The starting design is an antibody Fv that sits against a CGNR zinc finger domain-containing protein from Leucobacter. Its structures and all the binding outcomes below come from prediction, so they are plausible estimates rather than measurements.

Target: MTQSYATDDRPLGLRFVVEAINDVETETSWRGLCERRGDAALGERAFDEGRFAEAKAMLRRVFAEPELASAAPIINETLTAHQVTQQLTQLADGRWALRPIPQGPHDDAAATLLALGSFGLARWASDQGRAAWGICVAPGCERVFVDEGRKEPQRFCGTTCATRVRVAAHRRKQQSR

Starting design: VH: QVQLVQSGAEVKKPGSSVKVSCKASGGSILVGGVSWVRQAPGQGLEWMGWIFPLFPAANYAQKFQGRVIITADESSNTAYMELNSLKSEDTAVYYCAKRSLRTTEGGGGTYYDYLDIWGQGTMVTVSS VL: DIVLTQTPLSLPVSLGDQASISCRSSQSLQRGNFGSYLHWYLQKPGQSPKLLIYKASERESGVPDRFSGSGSGTDFTLKISRVEAEDLGVYFCSQDGFFKPITFGAGTKLELK

Folding the sequences together gives this model.
């Protein structure tokens, strides 16, 4: 297990959000994610596949915005609709950190994702001073990712997709000869 | 396969209101949001607003702010567009339209990008 | 709002001709590295619009390969390699307005000479 390259290891931060968007399709996978990230109670919230897919699509809209001026209205409307409060929580390693608690009349899995996602993206944008995120450009992928201030914008969700595209481009050069 | 069926044609007097319904079958009206688009006779398409069910308020085109109300009712699987203070220039065909959810083969993306499911249209005629 | 300008507004053709329709956006429609969010619709008389091309160049399911879209940023083109009778109608370009107004071009009427 390598370190998170997103560096957002805060409780229920963007590592959680990115995994939910990319990997959760079912109630079972939602529960599994919540357990792995140390908040099994969120996994017990009502899960509707259609509503969850909509929540993922809303957040993907933000990940698709390369400019913070364009992303901010989306984030702000979502923050207004799906709020969090903060709880100062002691982590297993003894450190103290703020943990977002989704708040509001809607407490299902979809609303939880929107609350954590909009808060996480807002906080990340504030930390980074820009829309430091993206969607993988590898054909057929389109997974979301967060980007930690490199000289060049990150294009791929990980090394597997980067390698796949590089290998395909190399083959095309050889065939064009 | 989602289908959208709209309410029938209406004739209205200036100053009155119209409420057009848009019922979904084969899927939920709430998934993917609903947009309303109108088309005056012989003219182009004009977006009026949208509602996404996870958001508490609809979003409206500036031209229609204060006159249009877009709602959705999950129990009847129906979206509604109400246009108030009708004028003769509001004579048009009114469409509801939805965006499909799409997923990528890589498993990373579910998104809405375009209106691919359209209702049949509802003609609203405003005349004295 | 983003303004889409289509040219021409009327395009007379004979069956079998190649047709080309232009759409210019007042602002870039490029979204990072994953393309431009410009879509093409066909509206036949008495029918609602039907999606042909999404994200500038991707054909919707069931759309014949004689339709192709190209362009990026602000300049986009729809081409029909060999016009058939069922291709006649009005073509609209559109841009996504998720938290911005969705906008449409004025339309291009493809009609027989």
């Amino acid at each position: 297990m390598t370190q998170s390259y997103a560096t957002d290891d805060r409780p229920l931060g963007l590592r959680f959000v990115v995994e939910a968007i990319n990997d959760v399709e079912t109630e079972t996978s939602w529960r599994g994610l919540c357990e792995r990230r140390g908040d099994a109670a969120l996994g017990e919230r009502a899960f509707d596949e259609g509503r969850f897919a909509e929540a993922k699509a809303m957040l993907r809209r933000v990940f698709a915005e390369p400019e913070l001026a364009s992303a901010a209205p989306i984030i702000n409307e979502t923050l207004t609709a799906h709020q969090v409060t903060q709880q100062l929580t002691q982590l297993a390693d003894g450190r103290w950190a703020l943990r977002p608690i989704p708040q509001g009349p809607h407490d299902d899995a979809a609303a939880t994702l929107l609350a954590l996602g909009s808060f996480g993206l807002a906080r990340w944008a504030s930390d980074q001073g820009r829309a430091a995120w993206g969607i993988c450009v590898a054909p057929g992928c389109e997974r979301v990712f967060v980007d930690e201030g490199r000289k060049e914008p990150q294009r791929f969700c990980g090394t597997t997709c980067a390698t796949r595209v590089r290998v395909a481009a190399h083959r095309r050069k050889q065939q064009s000869r | 396969q989602v289908q959208l069926v709209q309410s029938g044609a209406e004739v209205k007097k200036p100053g009155s209101s119209v409420k057009v319904s848009c019922k979904a079958s084969g899927g939920s009206i709430l998934v993917g949001g609903v947009s309303w688009v109108r088309q005056a006779p012989g003219q182009g398409l004009e977006w009026m607003g949208w509602i996404f069910p996870l958001f508490p308020a609809a979003n409206y085109a500036q031209k229609f702010q204060g006159r249009v109300i877009i709602t959705a009712d999950e129990s009847s699987n129906t979206a509604y567009m109400e246009l108030n203070s009708l004028k003769s220039e509001d004579t048009a065909v009114y469409y509801c339209a939805k965006r499909s959810l799409r997923t990528t083969e890589g498993g990373g993306g579910t998104y809405y990008d375009y209106l691919d499911i359209w209702g049949q249209g509802t003609m609203v005629t405003v005349s004295s | 709002d983003i303004v889409l300008t289509q040219t021409p507004l009327s395009l007379p053709v004979s069956l079998g001709d190649q047709a080309s329709i232009s759409c210019r956006s007042s602002q870039s429609l490029q979204r990072g590295n994953f393309g431009s969010y410009l879509h093409w619709y066909l509206q036949k008389p008495g029918q609602s619009p039907k999606l042909l091309i999404y994200k500038a160049s991707e054909r919707e399911s069931g759309v014949p390969d004689r339709f192709s879209g190209s362009g990026s940023g602000t300049d986009f083109t729809l081409k029909i390699s060999r016009v058939e009778a069922e291709d006649l109608g009005v073509y609209f370009c559109s841009q996504d307005g998720f938290f911005k107004p969705i906008t449409f071009g004025a339309g291009t009427k493809l009609e027989l000479k």

Residues are numbered sequentially along each chain. In CDR-H2, heavy-chain Phe52, Leu54 and Phe55 cover a helical surface around target Glu54 and Met58. CDR-H3 reaches target Gly140 and Glu142, and heavy-chain Asp113 forms a salt bridge with target Arg61. Light-chain Phe98 and Phe99 meet at target Ile74.

What does heavy-chain Phe52→Tyr + Gly109→Pro do?

Result: The design is predicted to bind better and becomes the baseline, the best design so far, on which further changes build. Glycine only grazed target Arg60, whereas proline rests on target Ala53 and Lys56 and hydrogen-bonds to that arginine through its backbone. Heavy-chain Tyr52 keeps target Met58 but leaves Glu54, which gains a hydrogen bond from heavy-chain Tyr111. Proline may stiffen the loop usefully, though neither change is tested alone.

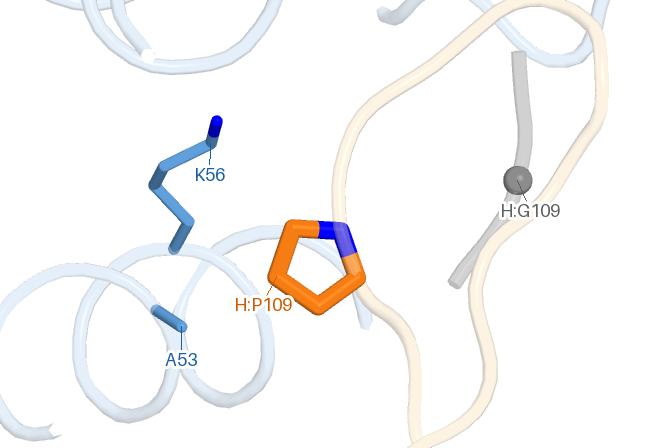
Heavy-chain Gly109→Pro beside target Ala53 and Lys56, with the old residue gray, the new orange and the target blue. In every panel, a dashed line is a polar contact in that particular model; only those that persist from model to model count as bonds in the text.

How does light-chain Arg31→Val + Phe99→Tyr fare?

Result: It is predicted to bind worse. Valine touches target Pro66 and removes a like-charge encounter with target Arg61, but gives up a salt bridge to Glu65. Tyrosine keeps target Ile74 while trading Met58, Arg61, Val62 and Glu65 for Pro73 and Glu77. Either loss could matter.

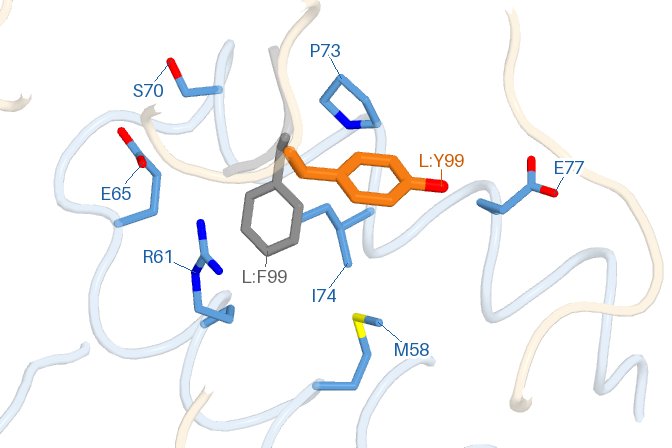
Light-chain Phe99→Tyr with target Arg61, Glu65, Pro73, Ile74 and Glu77.

What follows from heavy-chain Arg102→Tyr + Gly106→Tyr?

Result: Predicted binding is about the same, and the baseline stays. Position 102 contributes little contact either way. Tyr106 lies against target Gly140, Cys141 and Glu142, replacing glycine's backbone hydrogen bonds to the first two, perhaps an even trade.

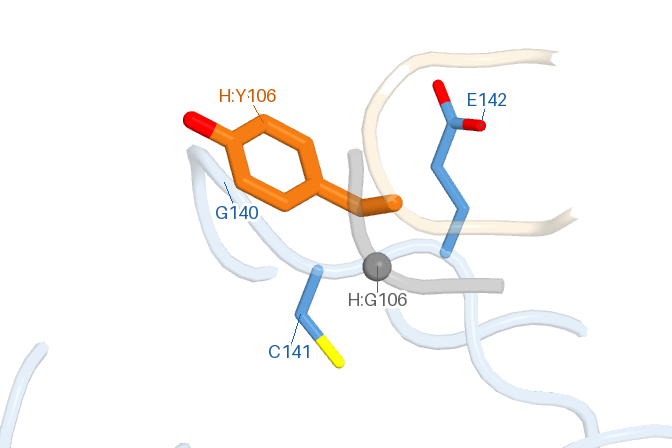
Heavy-chain Gly106→Tyr with target Gly140, Cys141 and Glu142.

What about heavy-chain Gly32→Leu + light-chain Phe98→His?

Result: The predicted effect is strongly negative. In the baseline, the glycine's backbone hydrogen-bonds to target Glu54, and the phenylalanine leans on target Met58 and Arg61. The variant cannot be placed reliably, so its contacts offer no explanation.

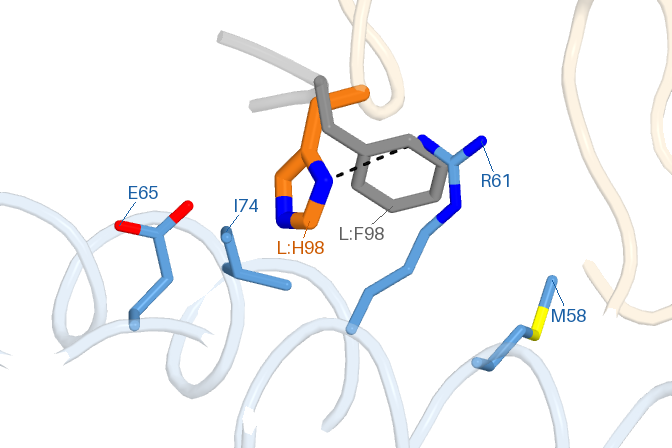
Light-chain Phe98→His with target Met58, Arg61, Glu65 and Ile74.

How does heavy-chain Ala57→Leu compare?

Result: It is predicted to boost binding and is kept. Alanine had no consistent contact, while leucine reaches target Met58 and Glu77, probably extending the nonpolar cover over the methionine. Nearby, heavy-chain Leu54 shifts from target Ala55, His82 and Leu114 to Arg51.

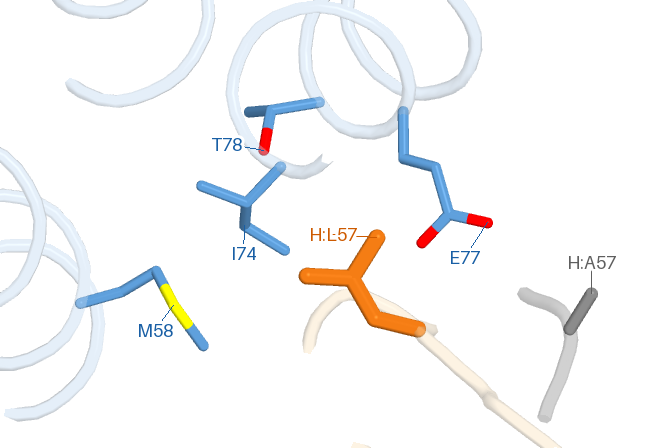
Heavy-chain Ala57→Leu with target Met58, Ile74, Glu77 and Thr78.

What happens with heavy-chain Gly32→Ile + Pro109→Tyr?

Result: This design is far inferior by the score, and its placement is uncertain. Added bulk might disturb the glycine's bond to target Glu54, the proline's fit against target Ala53 and Lys56, or both.

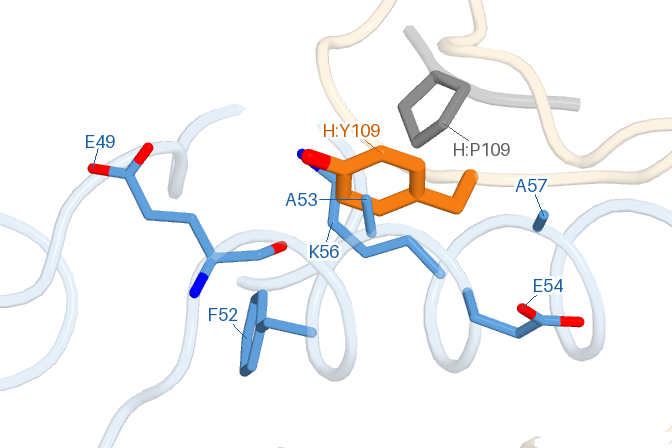
Heavy-chain Pro109→Tyr with target Ala53, Glu54, Lys56 and Ala57.

Where does heavy-chain Phe55→Leu + Gly108→Ser lead?

Result: The pair is predicted to be helpful and joins the baseline. Leucine preserves phenylalanine's contacts with target Glu54, Met58 and Leu114 and its backbone bond to His82, so the ring seems dispensable. Glycine only brushed target Arg60, whereas serine hydrogen-bonds to target Glu142. A hydroxyl suits a carboxylate, but the credit cannot be divided between the changes.

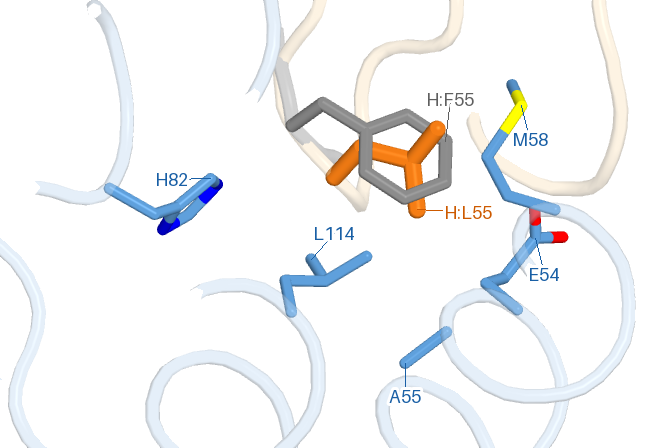
Heavy-chain Phe55→Leu with target Glu54, Met58, His82 and Leu114.

What is the effect of heavy-chain Leu54→Gly + light-chain Phe99→Asp?

Result: Together they are predicted to diminish binding. Glycine retains the backbone bond to target Arg51 but loses leucine's packing against Arg51 and Glu54. Aspartate hydrogen-bonds to target Ser70, abandoning the ring's contacts with target Arg61, Val62, Glu65 and Ile74. The new bond apparently cannot repay the lost packing.

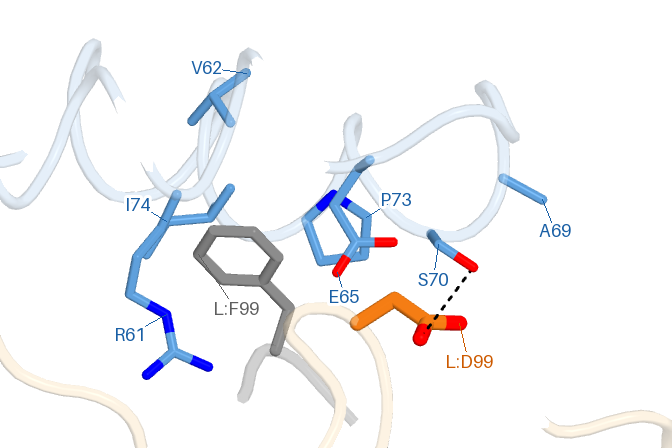
Light-chain Phe99→Asp with target Arg61, Val62, Glu65, Ser70 and Ile74.

How does heavy-chain Thr104→Ile + light-chain Phe98→Trp turn out?

Result: It is predicted to bind much worse. Isoleucine still touches target Glu142 but, lacking a hydroxyl, loses threonine's hydrogen bond. Tryptophan keeps target Arg61 and loses Met58, suggesting that the larger ring fits differently. Either change could be responsible.

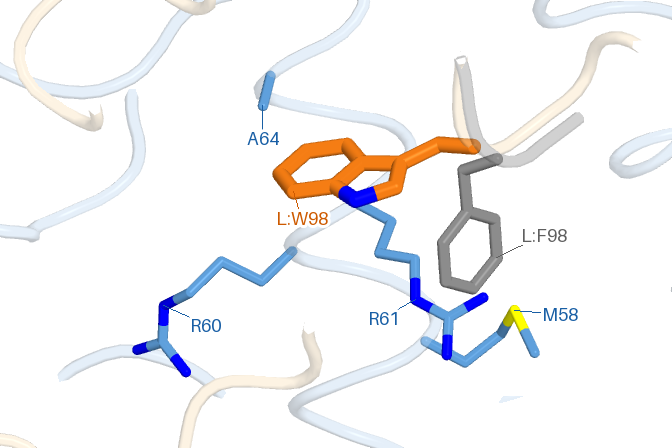
Light-chain Phe98→Trp with target Met58, Arg60, Arg61 and Ala64.

What comes of heavy-chain Tyr111→Trp + light-chain Gly32→Pro?

Result: The predicted effect is negative. Tryptophan adds contact with target Arg61 and still bonds to the Glu54 side chain, but lacks tyrosine's bond to that residue's backbone. Proline settles against target Pro66, which glycine only skimmed. Heavy-chain Tyr52 and light-chain Phe98 both lose target Met58, which may outweigh the gains.

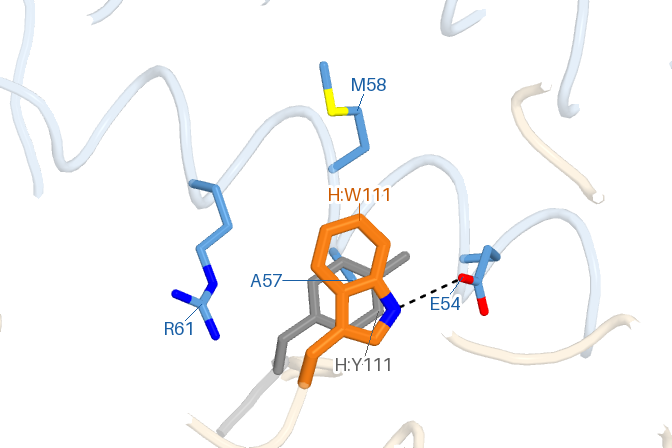
Heavy-chain Tyr111→Trp with target Glu54, Ala57, Met58 and Arg61.

And heavy-chain Ala58→Ser + light-chain Asn33→Gly?

Result: The pair is predicted to be harmless but no advance, and is not kept. Serine, like alanine, scarcely reaches target Glu77. Glycine drops asparagine's contact with target Val137, which seems to matter little.

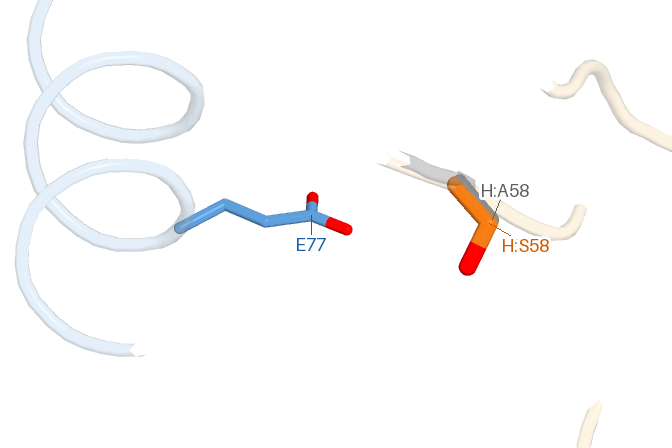
Heavy-chain Ala58→Ser with target Glu77.

What does heavy-chain Gly32→Lys + light-chain Phe98→Met bring?

Result: It is predicted to diminish binding sharply. In principle, lysine could pair with target Glu54 and methionine could replace the ring against target Met58 and Arg61. No dependable arrangement emerges, however, leaving the cause open.

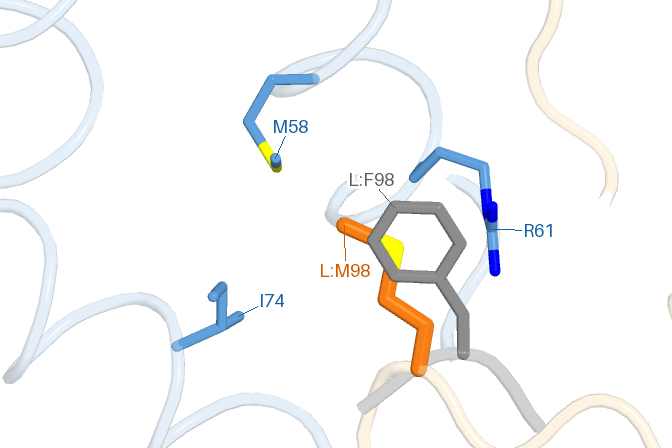
Light-chain Phe98→Met with target Met58, Arg61 and Ile74.

How does heavy-chain Gly32→Arg + light-chain Tyr37→Gly do?

Result: By the score, it is far inferior. Arginine loses glycine's backbone bond to target Glu54 and finds no stable partner, despite its complementary charge. The removed tyrosine had only glancing contact with target Arg61, though it might support the antibody's own loops.

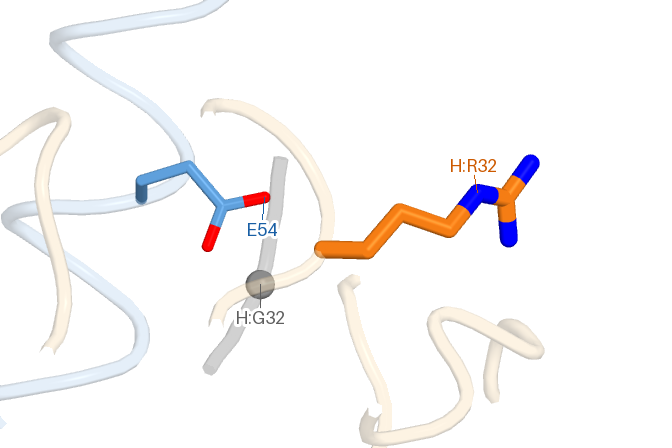
Heavy-chain Gly32→Arg with target Glu54.

What about heavy-chain Leu55→Gly + Gly106→Tyr?

Result: The design is predicted to bind worse. Position 55 loses target Glu54, Met58, His82 and Leu114, while Tyr106 gains packing against target Gly140 and Glu142. That tyrosine appeared earlier in a neutral pair, so the missing leucine is the likelier cause, though it is not isolated.

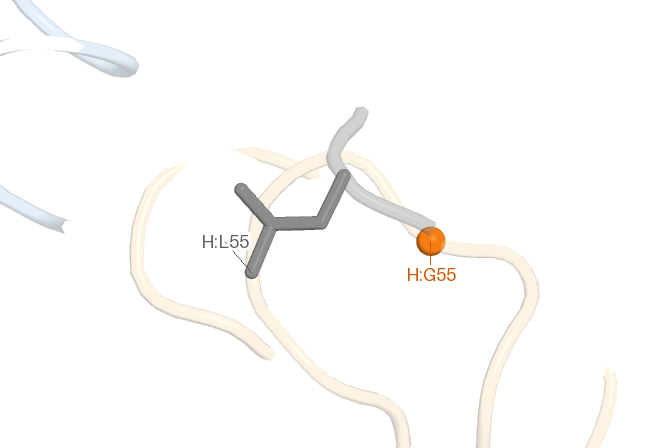
Heavy-chain Leu55→Gly, with no target residue near enough to draw.

What happens with heavy-chain Pro109→Trp?

Result: This single change is predicted to be very harmful. Tryptophan keeps target Ala53 but loses Lys56. That modest difference hardly explains the drop, so proline's compact shape or backbone constraint may be what counts.

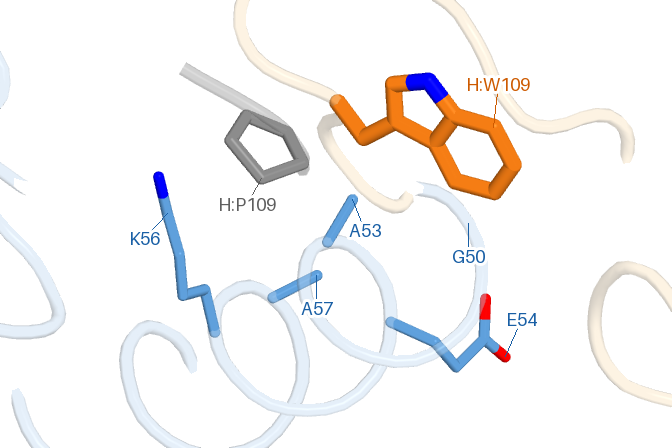
Heavy-chain Pro109→Trp with target Ala53, Glu54, Lys56 and Ala57.

How does heavy-chain Tyr111→Arg fare?

Result: It is predicted to bind far worse. Tyrosine hydrogen-bonds to the side chain and backbone of target Glu54 and lies over Ala57 and Met58, while arginine holds none of these. A flexible, charged chain probably cannot replace the ring, particularly near target Arg61.

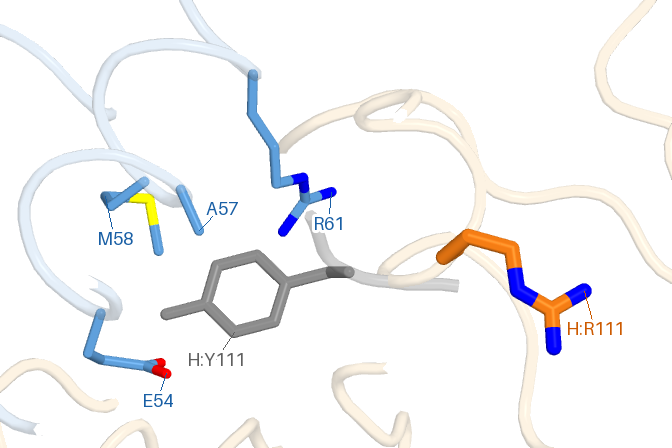
Heavy-chain Tyr111→Arg with target Glu54, Ala57, Met58 and Arg61.

What follows from heavy-chain Gly32→Ala + Tyr111→Arg?

Result: The predicted effect is strongly negative, with no trustworthy placement. Both original residues bond to target Glu54, but the arginine alone already causes a large drop, so little can be concluded about the alanine.

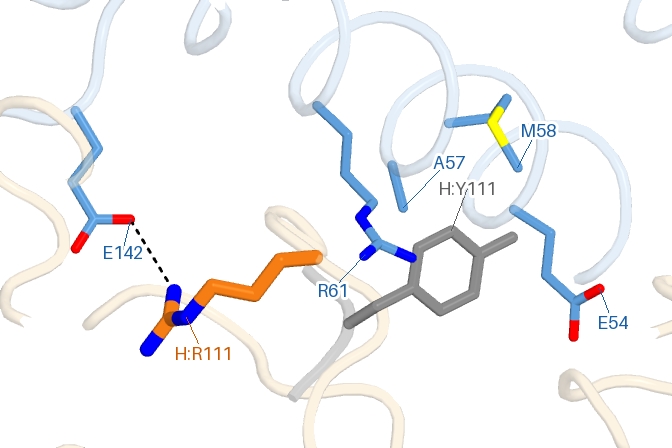
Heavy-chain Tyr111→Arg with target Glu54, Ala57, Met58, Arg61 and Glu142.

The best design overall carries heavy-chain Phe52→Tyr + Phe55→Leu + Ala57→Leu + Gly108→Ser + Gly109→Pro, with the light chain unchanged. It is predicted to bind far better than the start, through a confidently modelled interface.

Final design: VH: QVQLVQSGAEVKKPGSSVKVSCKASGGSILVGGVSWVRQAPGQGLEWMGWIYPLLPLANYAQKFQGRVIITADESSNTAYMELNSLKSEDTAVYYCAKRSLRTTEGGSPTYYDYLDIWGQGTMVTVSS VL: DIVLTQTPLSLPVSLGDQASISCRSSQSLQRGNFGSYLHWYLQKPGQSPKLLIYKASERESGVPDRFSGSGSGTDFTLKISRVEAEDLGVYFCSQDGFFKPITFGAGTKLELK

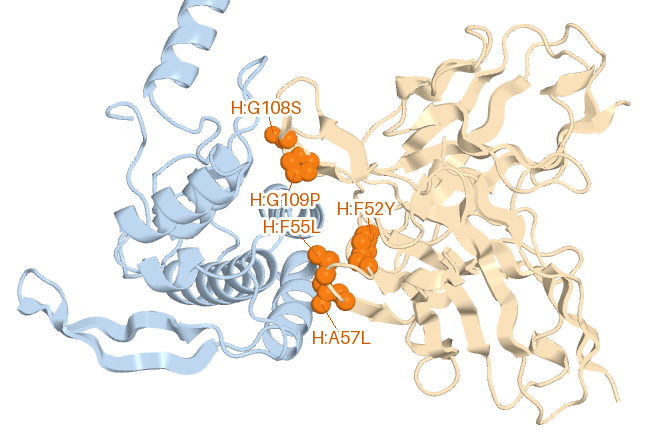
The final complex, with the target pale blue, the binder pale orange and the changed side chains as orange spheres.

For this target, the predictions favor nonpolar cover over Met58 and hydrogen bonds to Glu54. Heavy-chain Tyr52, Leu55 and Leu57 and light-chain Phe98 supply the cover, and heavy-chain Tyr111 does both jobs. They also favor proline at heavy-chain 109 and glycine at heavy-chain 32, although that glycine, like light-chain Phe98, is only ever replaced alongside another change.

Around this center, paired changes suggest a preference for small hydroxyl side chains at heavy-chain 104 and 108 facing target Glu142, leucine at heavy-chain 54, arginine at light-chain 31 opposite target Glu65, and phenylalanine at light-chain 99 against target Val62 and Ile74. The predictions argue against trimming the CDR-H2 leucines to glycine, exchanging contact rings for charged groups, or introducing tryptophan where a smaller residue already fits.